# Substitutions in a minibinder against a Hahella esterase

The target is a predicted esterase from Hahella.

Target sequence: MSHSYILYLHGFNSSPQSFKAQCSQQWLAKYYPNMDLAIPALHYSPAVAMERLEREYFAGGDRPLGVIGSSLGGYYAAYLHHRYGVSSALINPAVRPYDLLEDYLGINKNLYTGEEYVLEPRHMDELLALDSPSPTIGERIYTLVQTGDATLNYREAALKFAHCALWVQSGGSHEFEDFERVLPSIVNFFLSSTIQK

Starting binder sequence: QEKETEERDTLALKFENSAGEDKTVEFNATLVVAESGKSYLVFDSDIDDKFDTDAPNAPLGGMIKAGARAALFAELKAQAQ

Folding the sequences together gives this model.
């Protein structure tokens, strides 16, 4: 029996309890009740997070229909697309987190669990190892950014992914205002990829 | 820092809504062209209000490919002259 599910990857210092993750789950339960949503809690070490994702979702034959990634999770989703060809939707994605997160070296605390951990320079190397090239025309990446994002420079994502499906909306925020409105387009994007060209 | 040029215009997209009716949506967009030759469209914040979420083509603008976006903007700009 085939089993379709979407993989949702949350952002830095976030959790499966984030608004967009919960919104996605509630929206899918309402409109696509036979489509499951997997929302793993991502380890703070990039190498550990990716090793667990690859082992759990990509090592076997039961791969997700698509990957939604927010912020740092978008960076991971772009890597998974590059490595495995999975259709990916990137929400205000990080493009160069190995440079951005250098400001967070040292003690950090997860906003949802309260877990304290230490970011070390080696974790930036782990992020850099997950960098992926700009995709070309026809690759199944759908990037969505809002120009009001005060955390990330939206232009970096818009330029990196300019050859693929791209939604650049004026205004908004890093949280991605009115996120529910783009969920139909994300699911339709994943469903249209059943035959690879 | 990579230099960019920006040009704003009013664009029109045609689509078929969920009731099978032909619709035209006008929206403002800014074409951004970087020194590298890469380009993308920045849509007004109200663009998604103009696309019925129940329509088959609702949020179609978000799926327009980069090459098609640049050609669409240039073509519609030429028609507006």

All structures and outcomes here are computed predictions, untested by experiment.

## Val42Gln + Asp48Ser

Binder Val42, on strand 3, rests against target Val168 and Ser170, while loop residue Asp48 meets target Arg181. How would you characterise this mutant's binding?

Prediction: Greatly impaired. The starting design remains the parent, our best so far.

No reliable complex emerges. Glutamine may be too long and polar beside target Val168, but either substitution could be responsible.

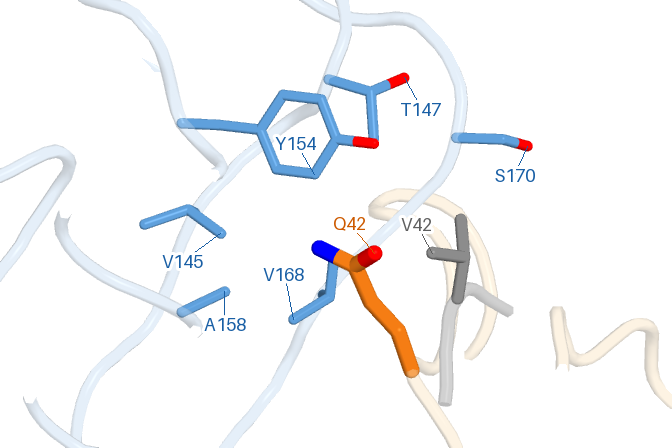
Val42Gln overlaid on the parent's pose, with the old side chain gray, the new orange, and target residues, including Val168 and Ser170, blue. These views use one predicted model apiece and draw its polar contacts as dashes; a bond that most other predictions lack is treated as absent in the text.

## Ala34Phe + Gly62Phe

Binder Ala34, on strand 2, touches target Leu159; Gly62, in helix 1, has no consistent contact. Could this mutant give the target a stronger partner?

Prediction: No, a much weaker one.

The binder finds no convincing placement. One or both rings may simply lack room.

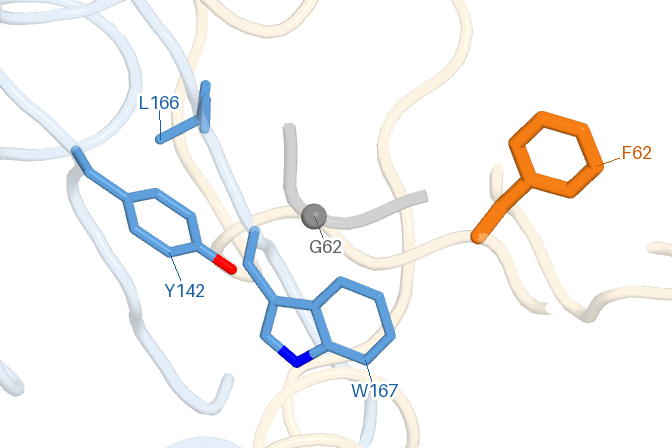
Gly62Phe overlaid on the parent's pose, near target Tyr142, Leu166 and Trp167.

## Phe43Arg + Asp49Ser

Binder Phe43, on strand 3, pairs its backbone with target Val168 and Ser170. Loop residue Asp49 forms a salt bridge with target Arg181. Would ordering this mutant get us a better binder?

Prediction: No, a far worse one.

The binding mode becomes uncertain. Losing the ring, the salt bridge or both could explain it.

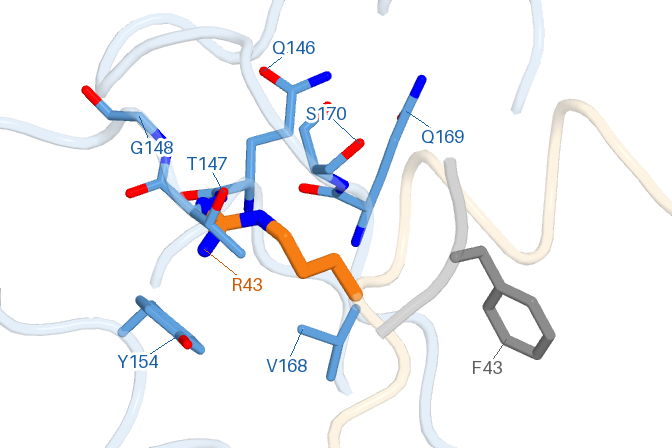
Phe43Arg overlaid on the parent's pose, near target Val168, Gln169 and Ser170.

## Asp48Leu

Binder Asp48 lies against target Arg181 without forming a salt bridge. Would leucine raise or lower binding?

Prediction: Raise it greatly. This mutant becomes the parent.

Leu48 nestles against target Trp167 and Arg181, and its backbone hydrogen-bonds to that arginine. Binder Ile64 also gains backbone pairing with target Leu166. A hydrophobic side chain probably suits the indole ring and arginine's aliphatic stem better than a carboxylate does.

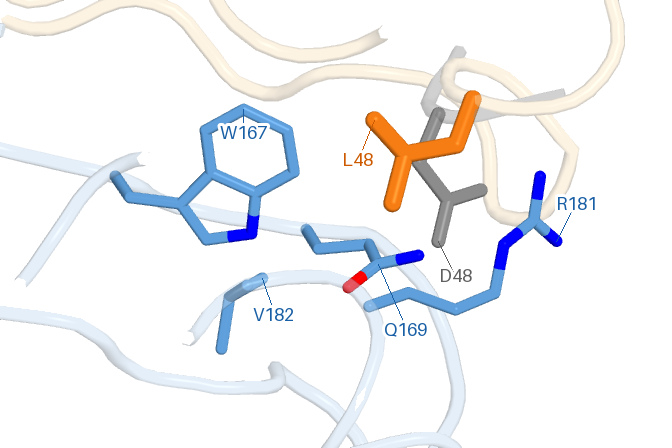
Asp48Leu with target Trp167, Gln169, Arg181 and Val182.

## Pro59Leu

In this parent, Pro59 of helix 1 has no lasting target contact. Is leucine an improvement?

Prediction: No, it's on par, so the parent stays.

Leu59 only grazes target Trp167, and nearby contacts are both gained and lost, apparently to no net benefit.

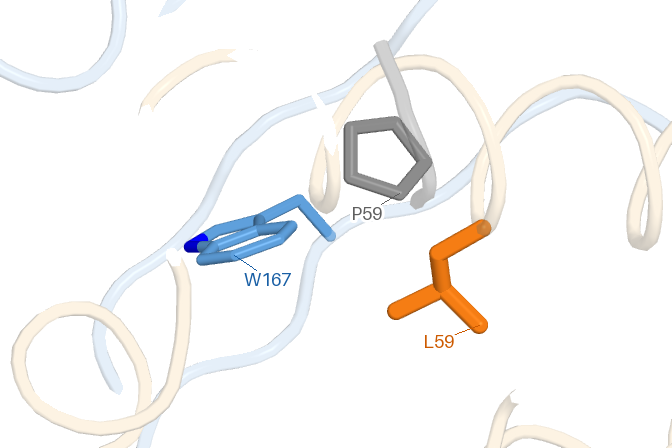
Pro59Leu beside target Trp167, with the parent overlaid on the new pose.

## Phe43Tyr + Ile47Leu

Binder Phe43 and loop residue Ile47 both now lean on target Trp167. What does this pair do to target engagement?

Prediction: Probably little. Neither substitution is kept.

Both replacements still meet Trp167, and the backbone pairing survives, suggesting that similar aromatic and aliphatic side chains serve equally well.

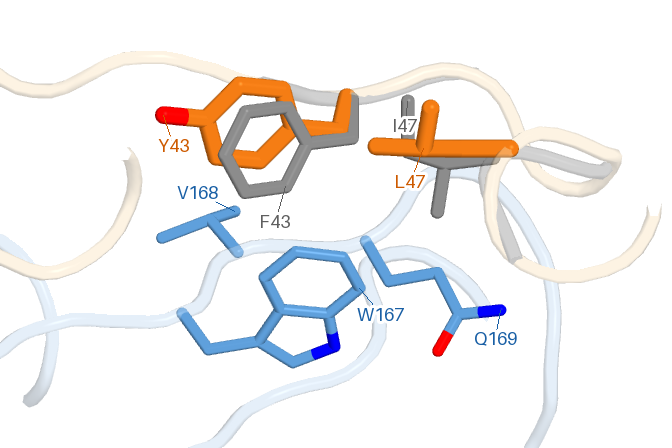
Phe43Tyr + Ile47Leu with target Trp167, Val168 and Gln169.

## Ile64Ala + Ala68Ser

Binder Ile64, in helix 1, contacts target Tyr142, Leu166 and Trp167; loop residue Ala68 has no regular partner. How does binding fare?

Prediction: It improves, and both substitutions are carried forward.

Ala64 retains the Tyr142 contact and backbone pairing with Leu166. Binder Gly67 gains a backbone hydrogen bond with target His163, and binder Ala58 reaches target Pro184. A smaller side chain may let the helix settle differently, though Ser68 could also contribute.

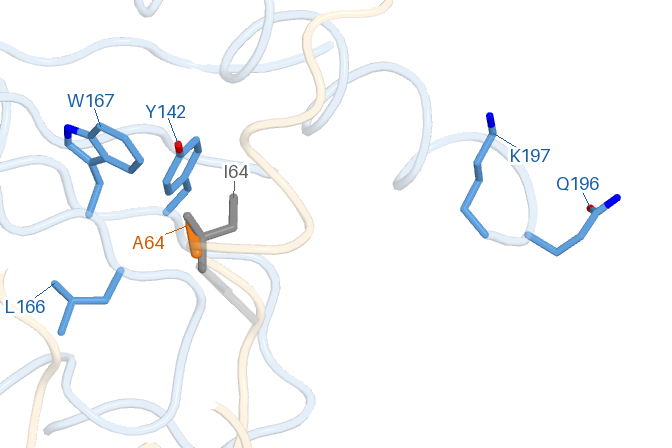
Ile64Ala with target Tyr142, Leu166 and Trp167.

## Glu4Arg + Asp44Leu

In the binder's loops, Glu4 forms a salt bridge with target Arg155, and Asp44 brushes target Gln169 and Ser170. Does the target get a stronger partner here?

Prediction: No, a far weaker one.

No dependable complex is modelled. Arg4 may repel target Arg155, or Leu44 may unsettle its loop; the pair cannot tell us which.

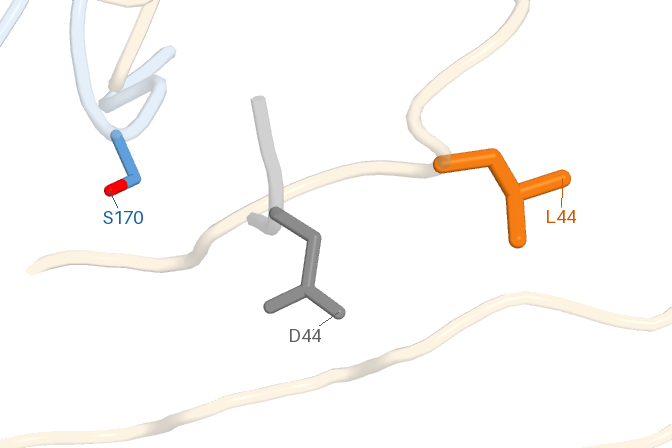
Asp44Leu overlaid on the parent's pose, beside target Ser170.

## Lys38Ile + Pro56Gln

Binder Lys38, on strand 3, touches target Leu159 and Ala162, hydrogen-bonding to the former's backbone. Pro56, in helix 1, meets target Tyr31, Tyr32 and Asn188. Would ordering this give us a better binder?

Prediction: No, an equivalent one. The parent stays.

Ile38 keeps the Leu159 contact without the hydrogen bond, while Gln56 shifts to target Pro184. The gains and losses may balance.

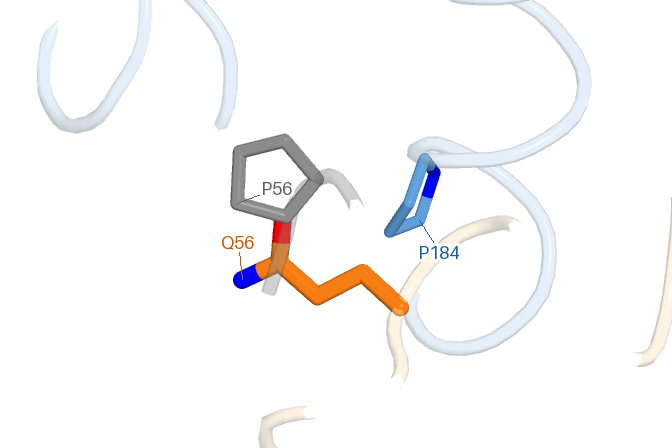
Pro56Gln beside target Pro184, with the parent overlaid on the new pose.

## Phe43Glu

Binder Phe43 sits against target Trp167 while pairing with the target's strand. Should glutamate raise or lower binding?

Prediction: Lower it sharply, most likely.

No trustworthy placement remains, and here position 43 alone is responsible. Glutamate could form the same backbone bonds, so the likely trouble is a charge replacing a hydrophobic ring.

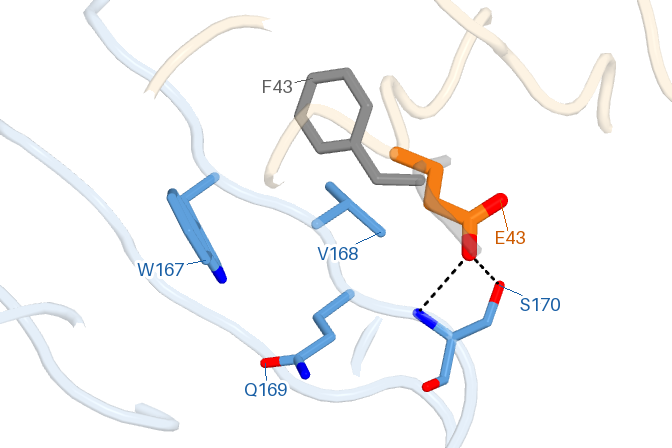
Phe43Glu with target Trp167, Val168, Gln169 and Ser170.

## Asp49Gln

Binder Asp49 pairs its charge with target Arg181. Is neutral glutamine an improvement?

Prediction: No, it's level with the parent, which keeps Asp49.

Gln49 hydrogen-bonds to target Asp178 and Arg181, plausibly compensating for the salt bridge.

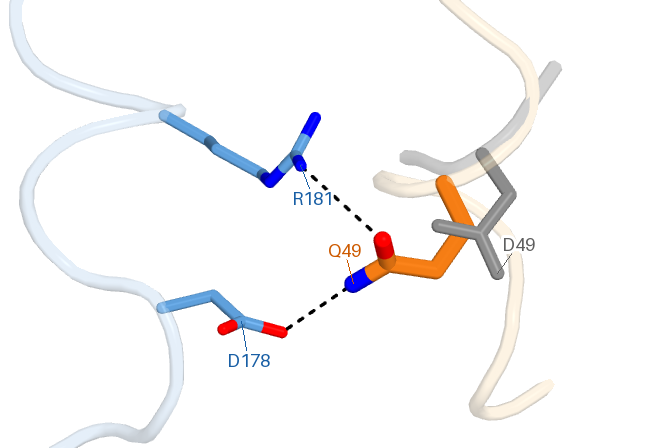
Asp49Gln with target Asp178 and Arg181.

## Pro59Leu + Arg69Lys

Binder Pro59 still lacks a stable contact. Arg69, in helix 2, hydrogen-bonds to the backbone of target Ala162 and Cys164. What happens to engagement?

Prediction: It probably strengthens. This is the new parent.

Lys69 keeps those bonds, and Leu59 skims target Trp167. Binder Phe51 and Asn57 gain packing against target Trp167 and Asn188, respectively. Pro59Leu was neutral in an earlier parent, so the benefit may come from lysine or from the combination.

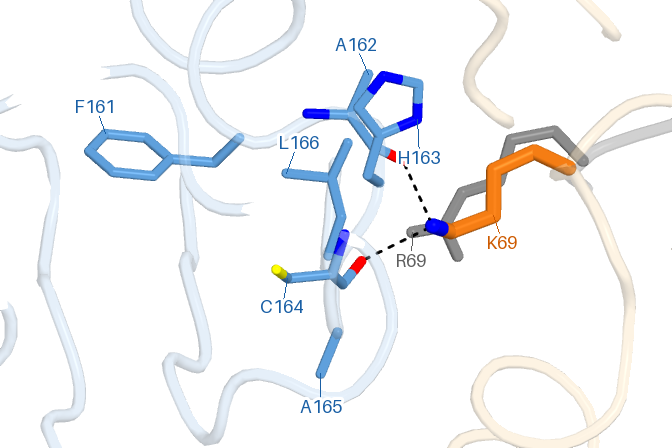
Arg69Lys with target Ala162, His163 and Cys164.

## Ala64Ile + Lys69Gly

Binder Ala64 now has no persistent contact, while Lys69 bonds to target Ala162 and Cys164. How would you describe the binding outcome?

Prediction: Essentially unchanged. The parent stays.

Gly69 loses the hydrogen bonds, but Ile64 reaches target Phe189, and packing grows around target Leu159, Trp167 and Val168. Hydrophobic gains may offset the polar loss.

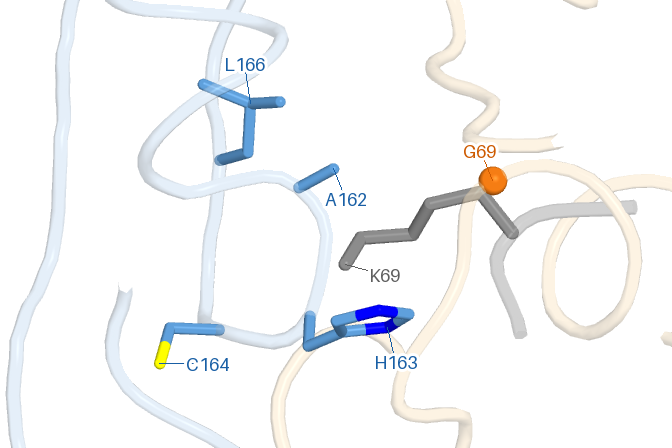
Lys69Gly with target Ala162, His163, Cys164 and Leu166.

## Phe43His + Leu59His

Binder Phe43 presses on target Trp167, which binder Leu59 only just reaches. Do two histidines make a stronger partner?

Prediction: No, a much weaker one.

His43 keeps the backbone pairing and touches target Trp167, Val168 and Gln169; His59 makes no sustained contact. These contacts do not explain so large a loss. Histidine may be too polar at 43, but neither substitution is isolated.

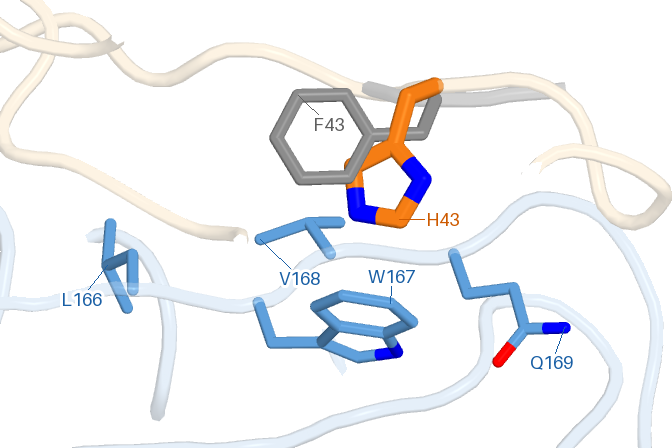
Phe43His with target Leu166, Trp167, Val168 and Gln169.

## Glu2Thr + Gly61Tyr

Binder loop residue Glu2 lightly touches target Leu159; Gly61, in helix 1, has no settled contact. Would this order bring us a better binder?

Prediction: No, a comparable one. Neither substitution is kept.

Thr2 loses the contact, and Tyr61 merely brushes target Ile195 and Gln196. Both positions seem peripheral.

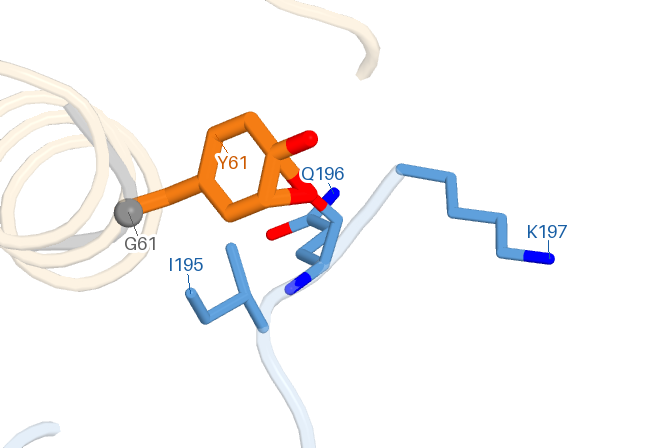
Gly61Tyr with target Ile195, Gln196 and Lys197.

## Leu48Met + Leu60Met

Binder Leu48 lies against target Trp167 and Arg181, and Leu60, in helix 1, against target Tyr142. Would methionines raise or lower binding?

Prediction: Lower it, most likely.

Met48 keeps its partners and adds target Val182. Met60 trades Tyr142 for target Ala165, and binder Met63 loses target Leu166. That rearrangement, or methionine's greater flexibility at either site, may outweigh the added contact.

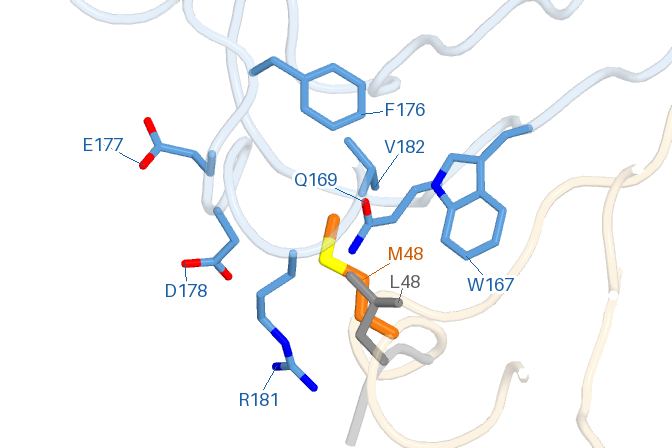
Leu48Met with target Trp167, Arg181 and Val182.

## Asp48Leu + Pro59Leu + Ile64Ala + Ala68Ser + Arg69Lys

The best design overall carries these substitutions. Its interface is confidently modelled, and it is predicted to bind far better than the start.

Final sequence: QEKETEERDTLALKFENSAGEDKTVEFNATLVVAESGKSYLVFDSDILDKFDTDAPNALLGGMAKAGSKAALFAELKAQAQ

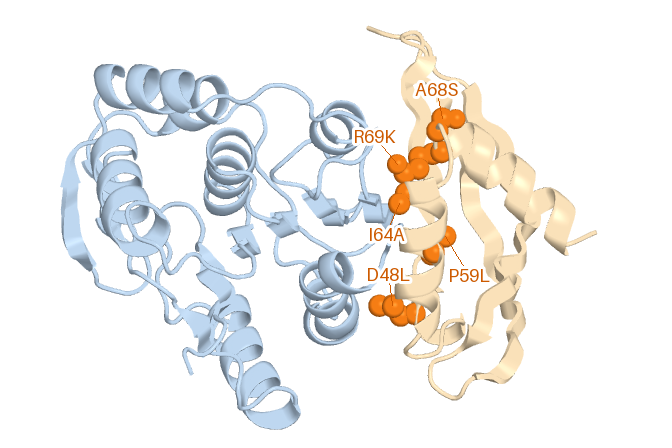
The final complex, with the target pale blue, the binder pale orange and side chains that differ from the start as orange spheres.

So what does this target want? The predictions favor a binder strand pairing with target Val168 and Ser170, and hydrophobic side chains around target Trp167. On the binder, that means phenylalanine or tyrosine at 43, isoleucine or leucine at 47, and leucine at 48, the clearest single gain, with Phe51 alongside.

Binder Tyr40, Val42, Leu60 and Met63 extend the modelled packing. Among polar contacts, the predictions accept aspartate or glutamine at 49, facing target Arg181. Binder Lys38 and Lys69 bond to the target's backbone, though each is replaceable in a paired mutant.

The predictions disfavor glutamate at binder position 43. With less certain blame, since they come in pairs, they also argue against arginine or histidine there, glutamine at 42, bulky rings at 34 and 62, Glu4Arg + Asp44Leu, and methionines at 48 and 60.